The target is an addiction module antidote of the HigA family, from Pseudomonadota.

Target sequence: MSNSLIIKTITEDTTMMHSYPHPGEILKETVFTPLHLSVTDAAERLSMSRVALSRVLNGKAGISPDLALRLEKAGVSTARFWINLQANYDLWLARQHEQPSVRPLQATAA

Starting nanobody (both chains numbered sequentially): AVQLQASGGGFVQPGGSLRLSCAASGFTSTFQIDNWFRQAPGKEREFVSEIRGINGIQYYADSVKGRFTISRDNSKNTVYLQMNSLRAEDTATYYCAKRVFSRDTPEWGTYWGQGTQVTVSS

Predicted complex (target, then binder):
Amino acid sequence: MSNSLIIKTITEDTTMMHSYPHPGEILKETVFTPLHLSVTDAAERLSMSRVALSRVLNGKAGISPDLALRLEKAGVSTARFWINLQANYDLWLARQHEQPSVRPLQATAA
Amino acid sequence: AVQLQASGGGFVQPGGSLRLSCAASGFTSTFQIDNWFRQAPGKEREFVSEIRGINGIQYYADSVKGRFTISRDNSKNTVYLQMNSLRAEDTATYYCAKRVFSRDTPEWGTYWGQGTQVTVSS
């Protein structure tokens, strides 16, 4: 088993990414394209509407926990993987704008 | 051991052209993002161009759109930046970077090449 600590290189933060691929793009590029899946057929197998799946693949909707579980059941990675992928994207996206002033919830020692 | 080697910089007159190369070795990930960044003295490093995905989707900073073209040759594991209609404000050290994605943890790792100097002056 490989150690993944080198992949998380301490010298570079994901917040410095100019472009962060939407989780739907990663799903499309790593699963759909290599397997030549049609959106219509895949949506049926995943028990969801074609429109809902298309929105995810086109970056218009996130990967929900329900979809993550269905991807796992369908043999495509784990639900945890997809949930974490979405969370990392959401955090990157939120960092693209300035947050308002926030006061500490706990005191900081000098 | 992973390596990125940027080359092709030089001195050129305004309106001229240069082609930068970034040769990669030691990378095993199947989904990668290839970038060019540049940094002028006293300025922050800025995004120039990106190519990613199986279909080679390309992105450009507004300041270079229409003048620069990113491309890749998968058989040589090399990414190129064709720079045309060069201007004095394009003078900078140019860096290539490769971002790789781990399927075990959904996090990106970034590797930087050495810089190559581009100087545009009459």

Nothing here comes from a binding experiment; all structures and outcomes are computed predictions.

## Step 1: positions 108 and 109

In the binder's CDR3 loop, W108 lies against target M17, Y20, P21 and I26, while G109 grazes target T9. What follows from W to F at position 108 together with G to T at position 109?

Result: The pair scores above the start and becomes the parent sequence. F108 keeps all but I26, and T109 brushes target T9 and I10. Binder Y59 now meets target S19, and binder E107 hydrogen-bonds to target N88. Neither mutation can be credited alone.

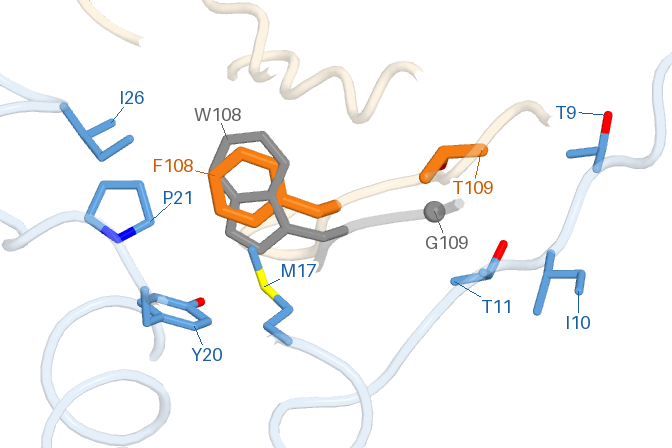
W to F at position 108 and G to T at position 109 near target T9, M17, Y20 and P21, with old side chains gray, new ones orange and target residues blue. Each close-up shows one of several predicted models, with close polar atoms joined by dashes; a bond that most other predictions lack is treated as absent in the text.

## Step 2: position 111

Binder Y111 lightly touches target I7, K8 and T9. Does removing its hydroxyl, with Y to F at position 111, matter?

Result: Computed binding is about level, and the parent sequence stays. F111 settles against target I7 and T9, while binder Y59 leaves target S19. The hydroxyl appears dispensable.

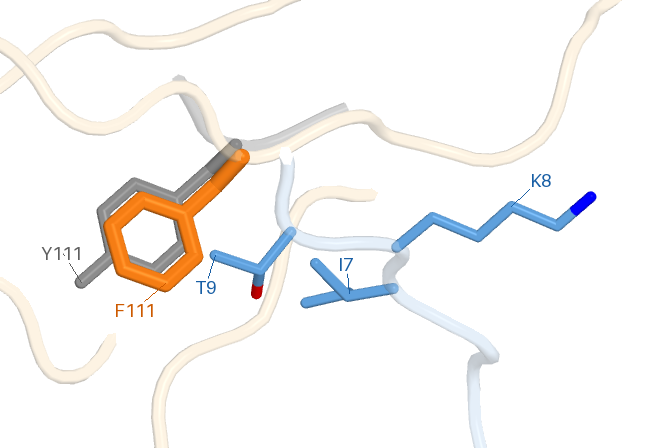
Y to F at position 111, beside target I7, K8 and T9.

## Step 3: position 106

Binder P106 rests on target F81, L85 and N84, its backbone hydrogen-bonded to N88 of the same helix. How does P to L at position 106 fare?

Result: The variant is predicted to bind more weakly and is dropped. L106 loses L85, and binder E107 loses its bond to target N88, though contacts appear elsewhere, including binder R103 with target S77. Leucine may be too bulky here.

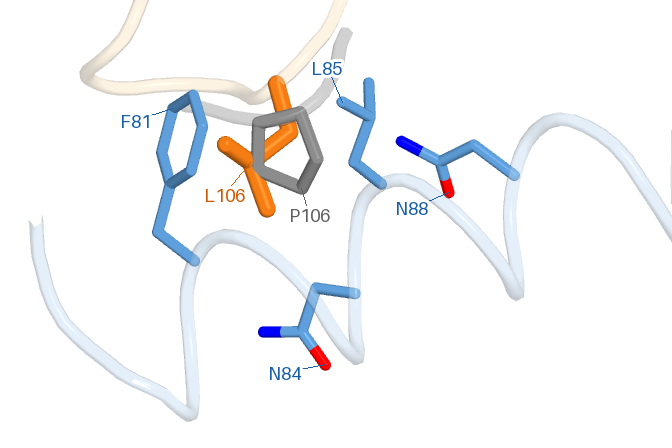
P to L at position 106, with target F81, N84, L85 and N88.

## Step 4: position 50

In CDR2, E50 hydrogen-bonds to target S19. What happens with the nonpolar mutation E to I at position 50?

Result: It scores about the same and is not kept. I50 lies against target H18 and S19, and binder R52 adds contacts with target E25 and the S19 backbone. These may offset the lost bond.

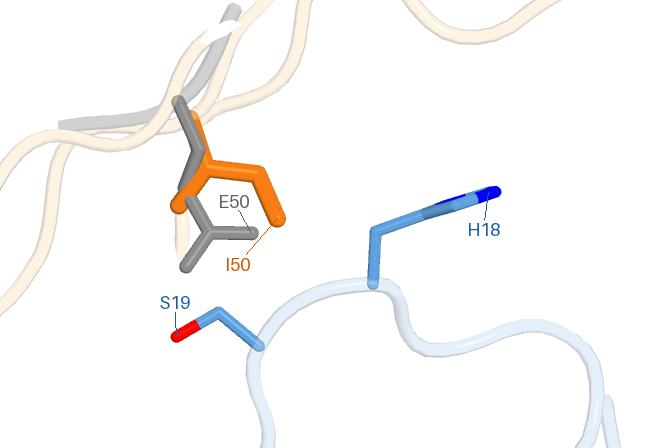
E to I at position 50, beside target H18 and S19.

## Step 5: position 50

The parent sequence still has E50 bonded to target S19. What if E to R at position 50 reverses the charge?

Result: Computed binding goes down sharply, and glutamate stays. The complex cannot be modelled reliably, but a long, positive side chain might crowd or repel binder R52.

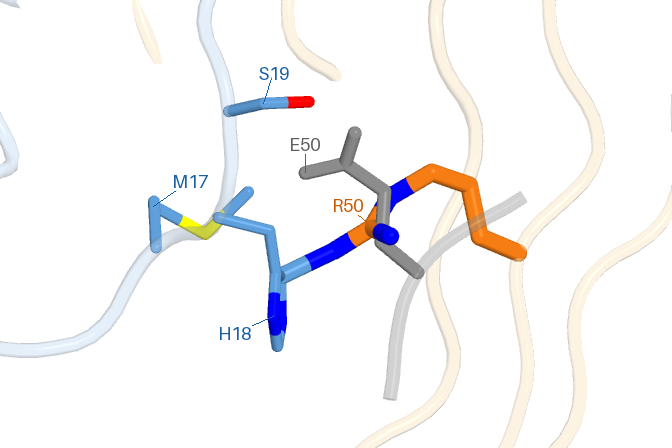
E to R at position 50, near target M17, H18 and S19.

## Step 6: position 99

R99 in CDR3 leans on target M17 and hydrogen-bonds to the backbone of target M16. What does R to Q at position 99 do?

Result: Predicted binding hardly moves, so arginine remains. Q99 keeps M17 without the bond, and binder Y59 leaves target S19. Neither that bond nor the charge seems essential.

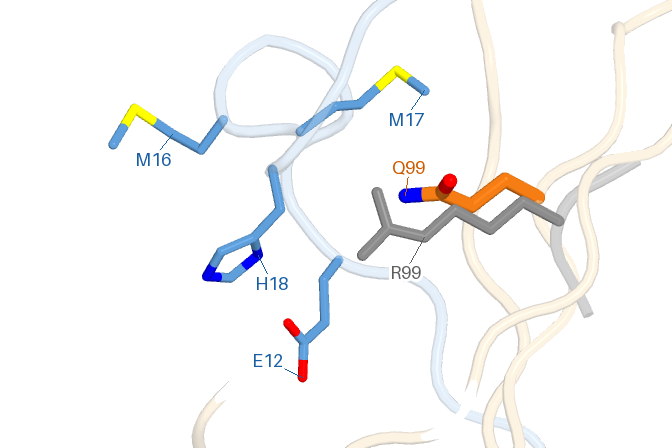
R to Q at position 99, near target M16 and M17.

## Step 7: position 108

Binder F108 covers target M17, Y20 and P21. How does a smaller hydrophobic group, F to V at position 108, compare?

Result: It scores below the parent sequence and is set aside. No dependable binding arrangement emerges; valine is plausibly too short to cover what an aromatic ring does.

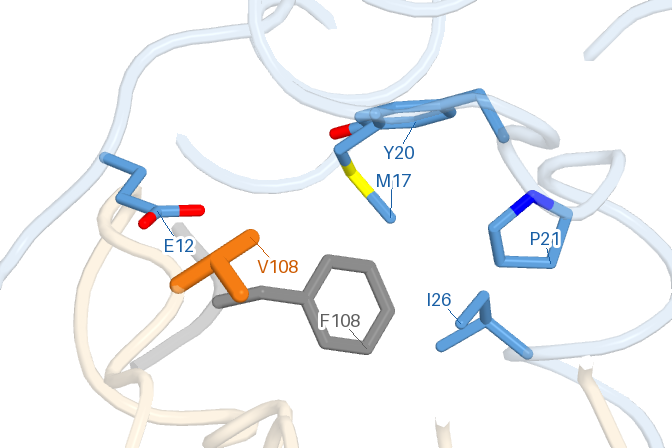
F to V at position 108, with target M17, Y20, P21 and I26.

## Step 8: positions 108 and 110

Binder F108 again meets target M17, Y20 and P21, while binder T110 skims target K8, T9 and I10. What about F to Y at position 108 with T to G at position 110?

Result: This is expected to be a much weaker binder and is discarded. Its placement on the target is uncertain. A buried hydroxyl or a loop loosened by glycine could be responsible, and this step cannot separate them.

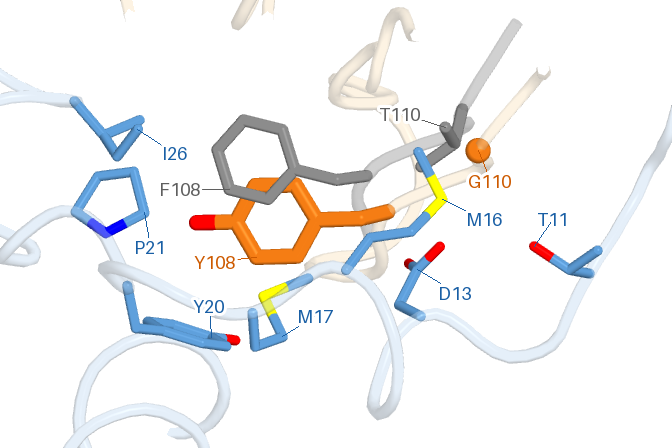
F to Y at position 108 and T to G at position 110, near target M17, Y20 and P21.

## Step 9: position 106

Binder P106 sits against target F81, N84 and L85 and bonds to N88. How does that helix receive P to R at position 106?

Result: The variant is predicted to bind worse, so proline stays. There is no trustworthy model of the contacts, but a long, charged side chain probably suits this largely nonpolar patch poorly.

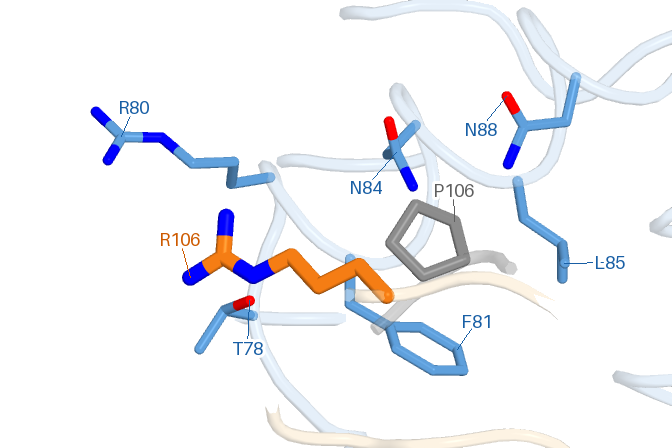
P to R at position 106, near target R80, F81, N84 and L85.

## Step 10: position 30

Binder T30, in CDR1, just reaches target E29 and T30. Does T to S at position 30 make a difference?

Result: It scores level with the parent sequence, which stands. S30 brushes only target T30, and binder F108 gains target I26. The methyl group seems to contribute little.

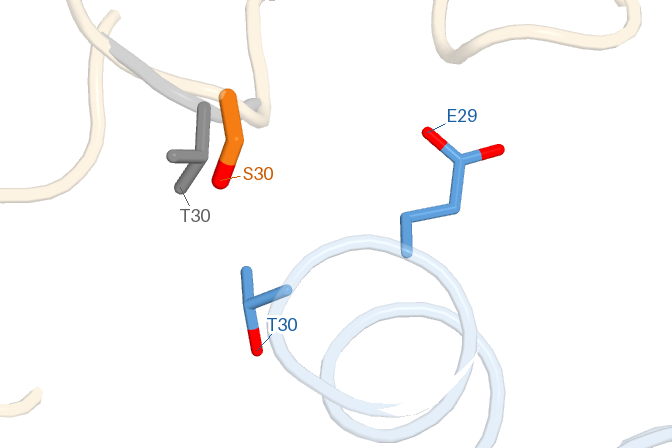
T to S at position 30, beside target E29 and T30.

## Step 11: position 111

Binder Y111 has only glancing contact with target I7, K8 and T9. What comes of Y to K at position 111?

Result: Computed binding goes down, and tyrosine is retained. K111 finds no lasting contact, and binder E107 loses its bond to target N88. Since phenylalanine is tolerated, the ring may matter, or lysine may be repelled by target K8.

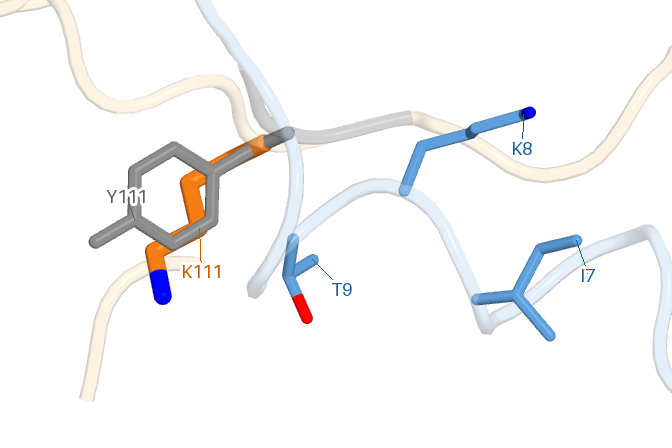
Y to K at position 111, near target I7, K8 and T9.

## Step 12: position 103

R103 in CDR3 grazes target T30, V31, V76, S77 and F81. What is the effect of R to S at position 103?

Result: Predicted binding is essentially unchanged, and the mutation is not adopted. S103 makes no consistent contact, suggesting that arginine's light touches add little.

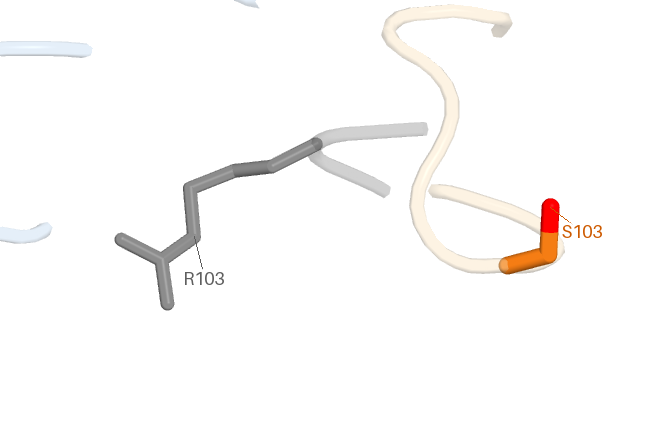
R to S at position 103, with the old binder overlaid on the new pose and no target residue near enough to draw.

## Step 13: positions 52 and 53

Binder R52 hydrogen-bonds to target S19, rests on P21 and forms a salt bridge with E25; binder G53 skims target E25 and E29. What do R to N at position 52 and G to R at position 53 do together?

Result: The pair scores below the parent sequence and is dropped. N52 holds only a hydrogen bond to E25, R53 finds no stable partner, and binder I54 loses target T33 and its backbone bond to target E29. The relocated arginine apparently cannot replace the original, though either mutation could cause the loss.

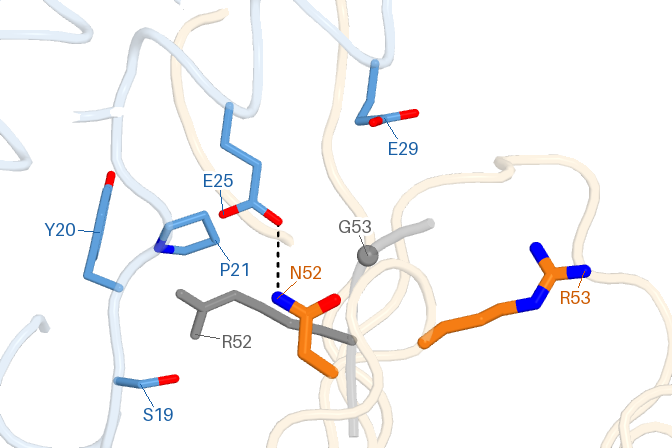
R to N at position 52 and G to R at position 53, near target S19, P21, E25 and E29.

## Step 14: position 101

F101 in CDR3 nestles among target I26, F81 and L85. How does this hydrophobic cluster take F to L at position 101?

Result: The variant is predicted to bind more tightly and becomes the parent sequence. L101 has the same partners, and binder T30 now presses on target T30. The smaller, branched side chain may fit more comfortably.

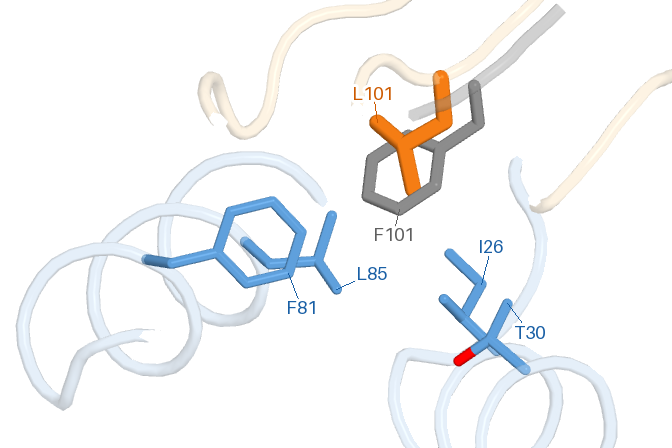
F to L at position 101, among target I26, T30, F81 and L85.

## Step 15: position 31

F31 in CDR1 now spans target P21, E25, I26, E29 and T30. What happens with F to I at position 31?

Result: It is expected to be a weaker binder, so phenylalanine stays. I31 reaches only target T30, and binder I54 loses target T33 and its bond to target E29, although binder F37 and W112 gain target M16. The ring's breadth probably matters along this helix.

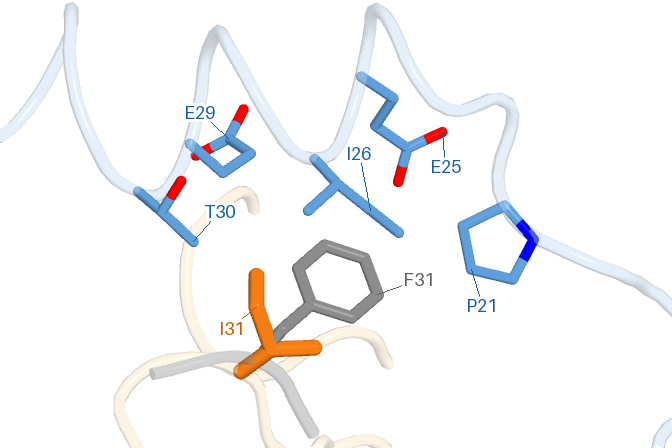
F to I at position 31, with target P21, I26, E29 and T30.

## Step 16: position 106

Binder P106 still contacts target F81, N84, L85 and N88. Where does P to A at position 106 lead?

Result: Computed binding goes up, giving a new parent sequence. A106 preserves all those contacts, though binder T30 and E107 lose their holds on target T30 and N88, respectively. Contacts do not explain the gain; a small residue free of proline's constraint may let the loop settle.

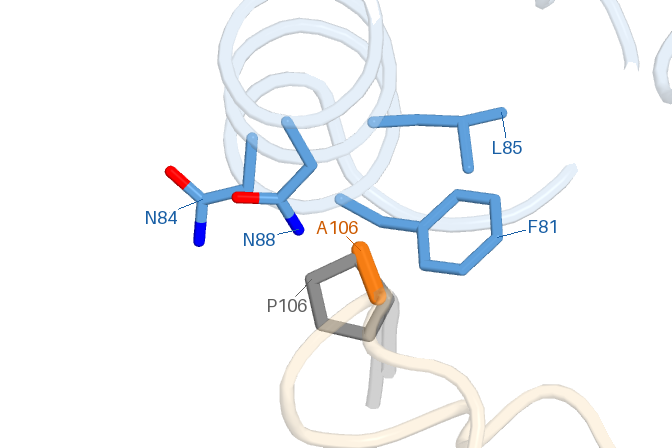
P to A at position 106, against target F81, N84, L85 and N88.

## Step 17: position 31

Binder F31 lies across target P21, I26, E29 and T30. Does adding a hydroxyl, with F to Y at position 31, change anything?

Result: It scores about the same and is not carried forward. Y31 keeps those contacts and hydrogen-bonds to target E25, which may only repay the cost of taking the hydroxyl out of water.

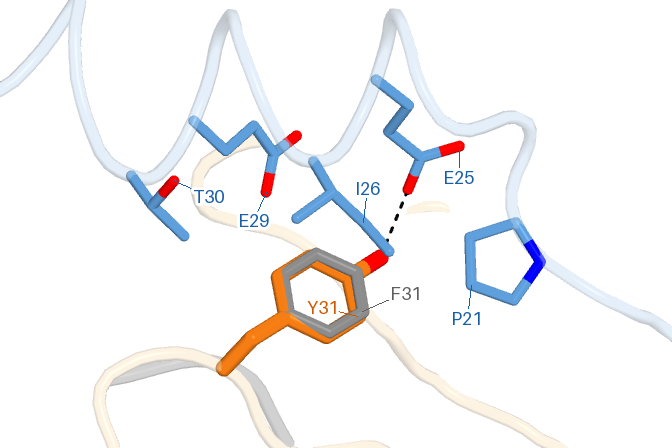
F to Y at position 31, with target P21, E25, I26 and E29.

## Step 18: position 101

Binder L101 contacts target I26, F81 and L85. With binder A106 in place, what does reverting L to F at position 101 do?

Result: It scores far below the parent sequence, so leucine stays. F101 has the same partners, leaving the drop unexplained by contacts. The direction agrees with step 14, and the larger effect hints that positions 101 and 106 influence each other.

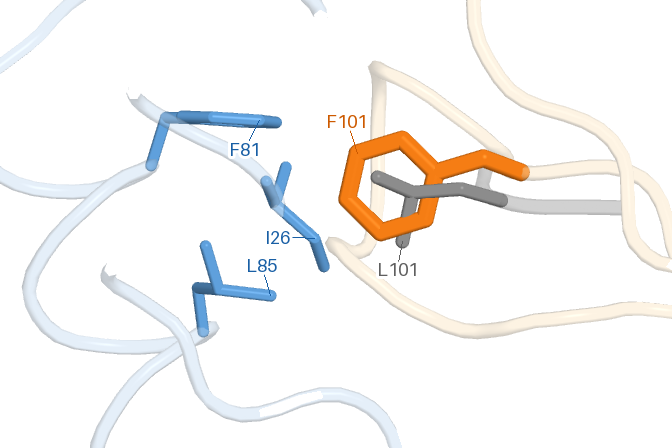
L to F at position 101, among target I26, F81 and L85.

## What this target wants

The best design, from step 16, combines F to L at position 101, P to A at position 106, W to F at position 108 and G to T at position 109. It is predicted to bind far better than the start, with moderate confidence in the modelled interface.

Final sequence: AVQLQASGGGFVQPGGSLRLSCAASGFTSTFQIDNWFRQAPGKEREFVSEIRGINGIQYYADSVKGRFTISRDNSKNTVYLQMNSLRAEDTATYYCAKRVLSRDTAEFTTYWGQGTQVTVSS

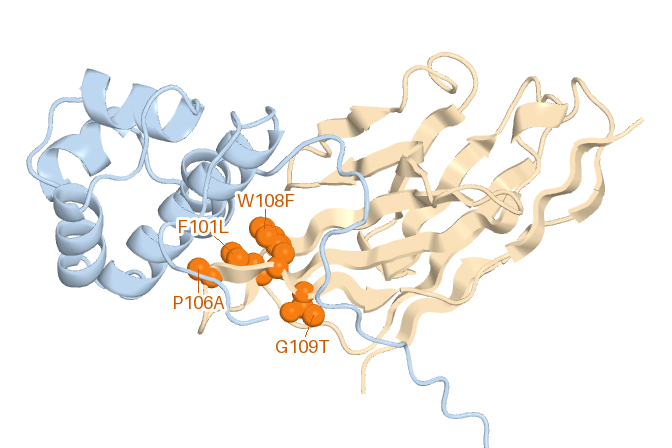
The final complex, with the target pale blue, the binder pale orange and side chains that differ from the start as orange spheres.

The predictions favor carefully sized nonpolar residues in CDR3: leucine at 101 against target I26, F81 and L85, alanine at 106 with its backbone bonded to target N88, and phenylalanine at 108 against target Y20, P21 and I26, accompanied by threonine at 109. They also favor aromatic rings at binder positions 31 and 111, and keeping binder R52 and G53, with the arginine bridging target S19 and E25. Binder positions 30, 99 and 103 tolerate the smaller polar residues tried.

In the binder, the predictions disfavor arginine at 50, lysine at 111, large side chains at 106, phenylalanine at 101, smaller aliphatic residues at 31 or 108, and tyrosine at 108 combined with glycine at 110.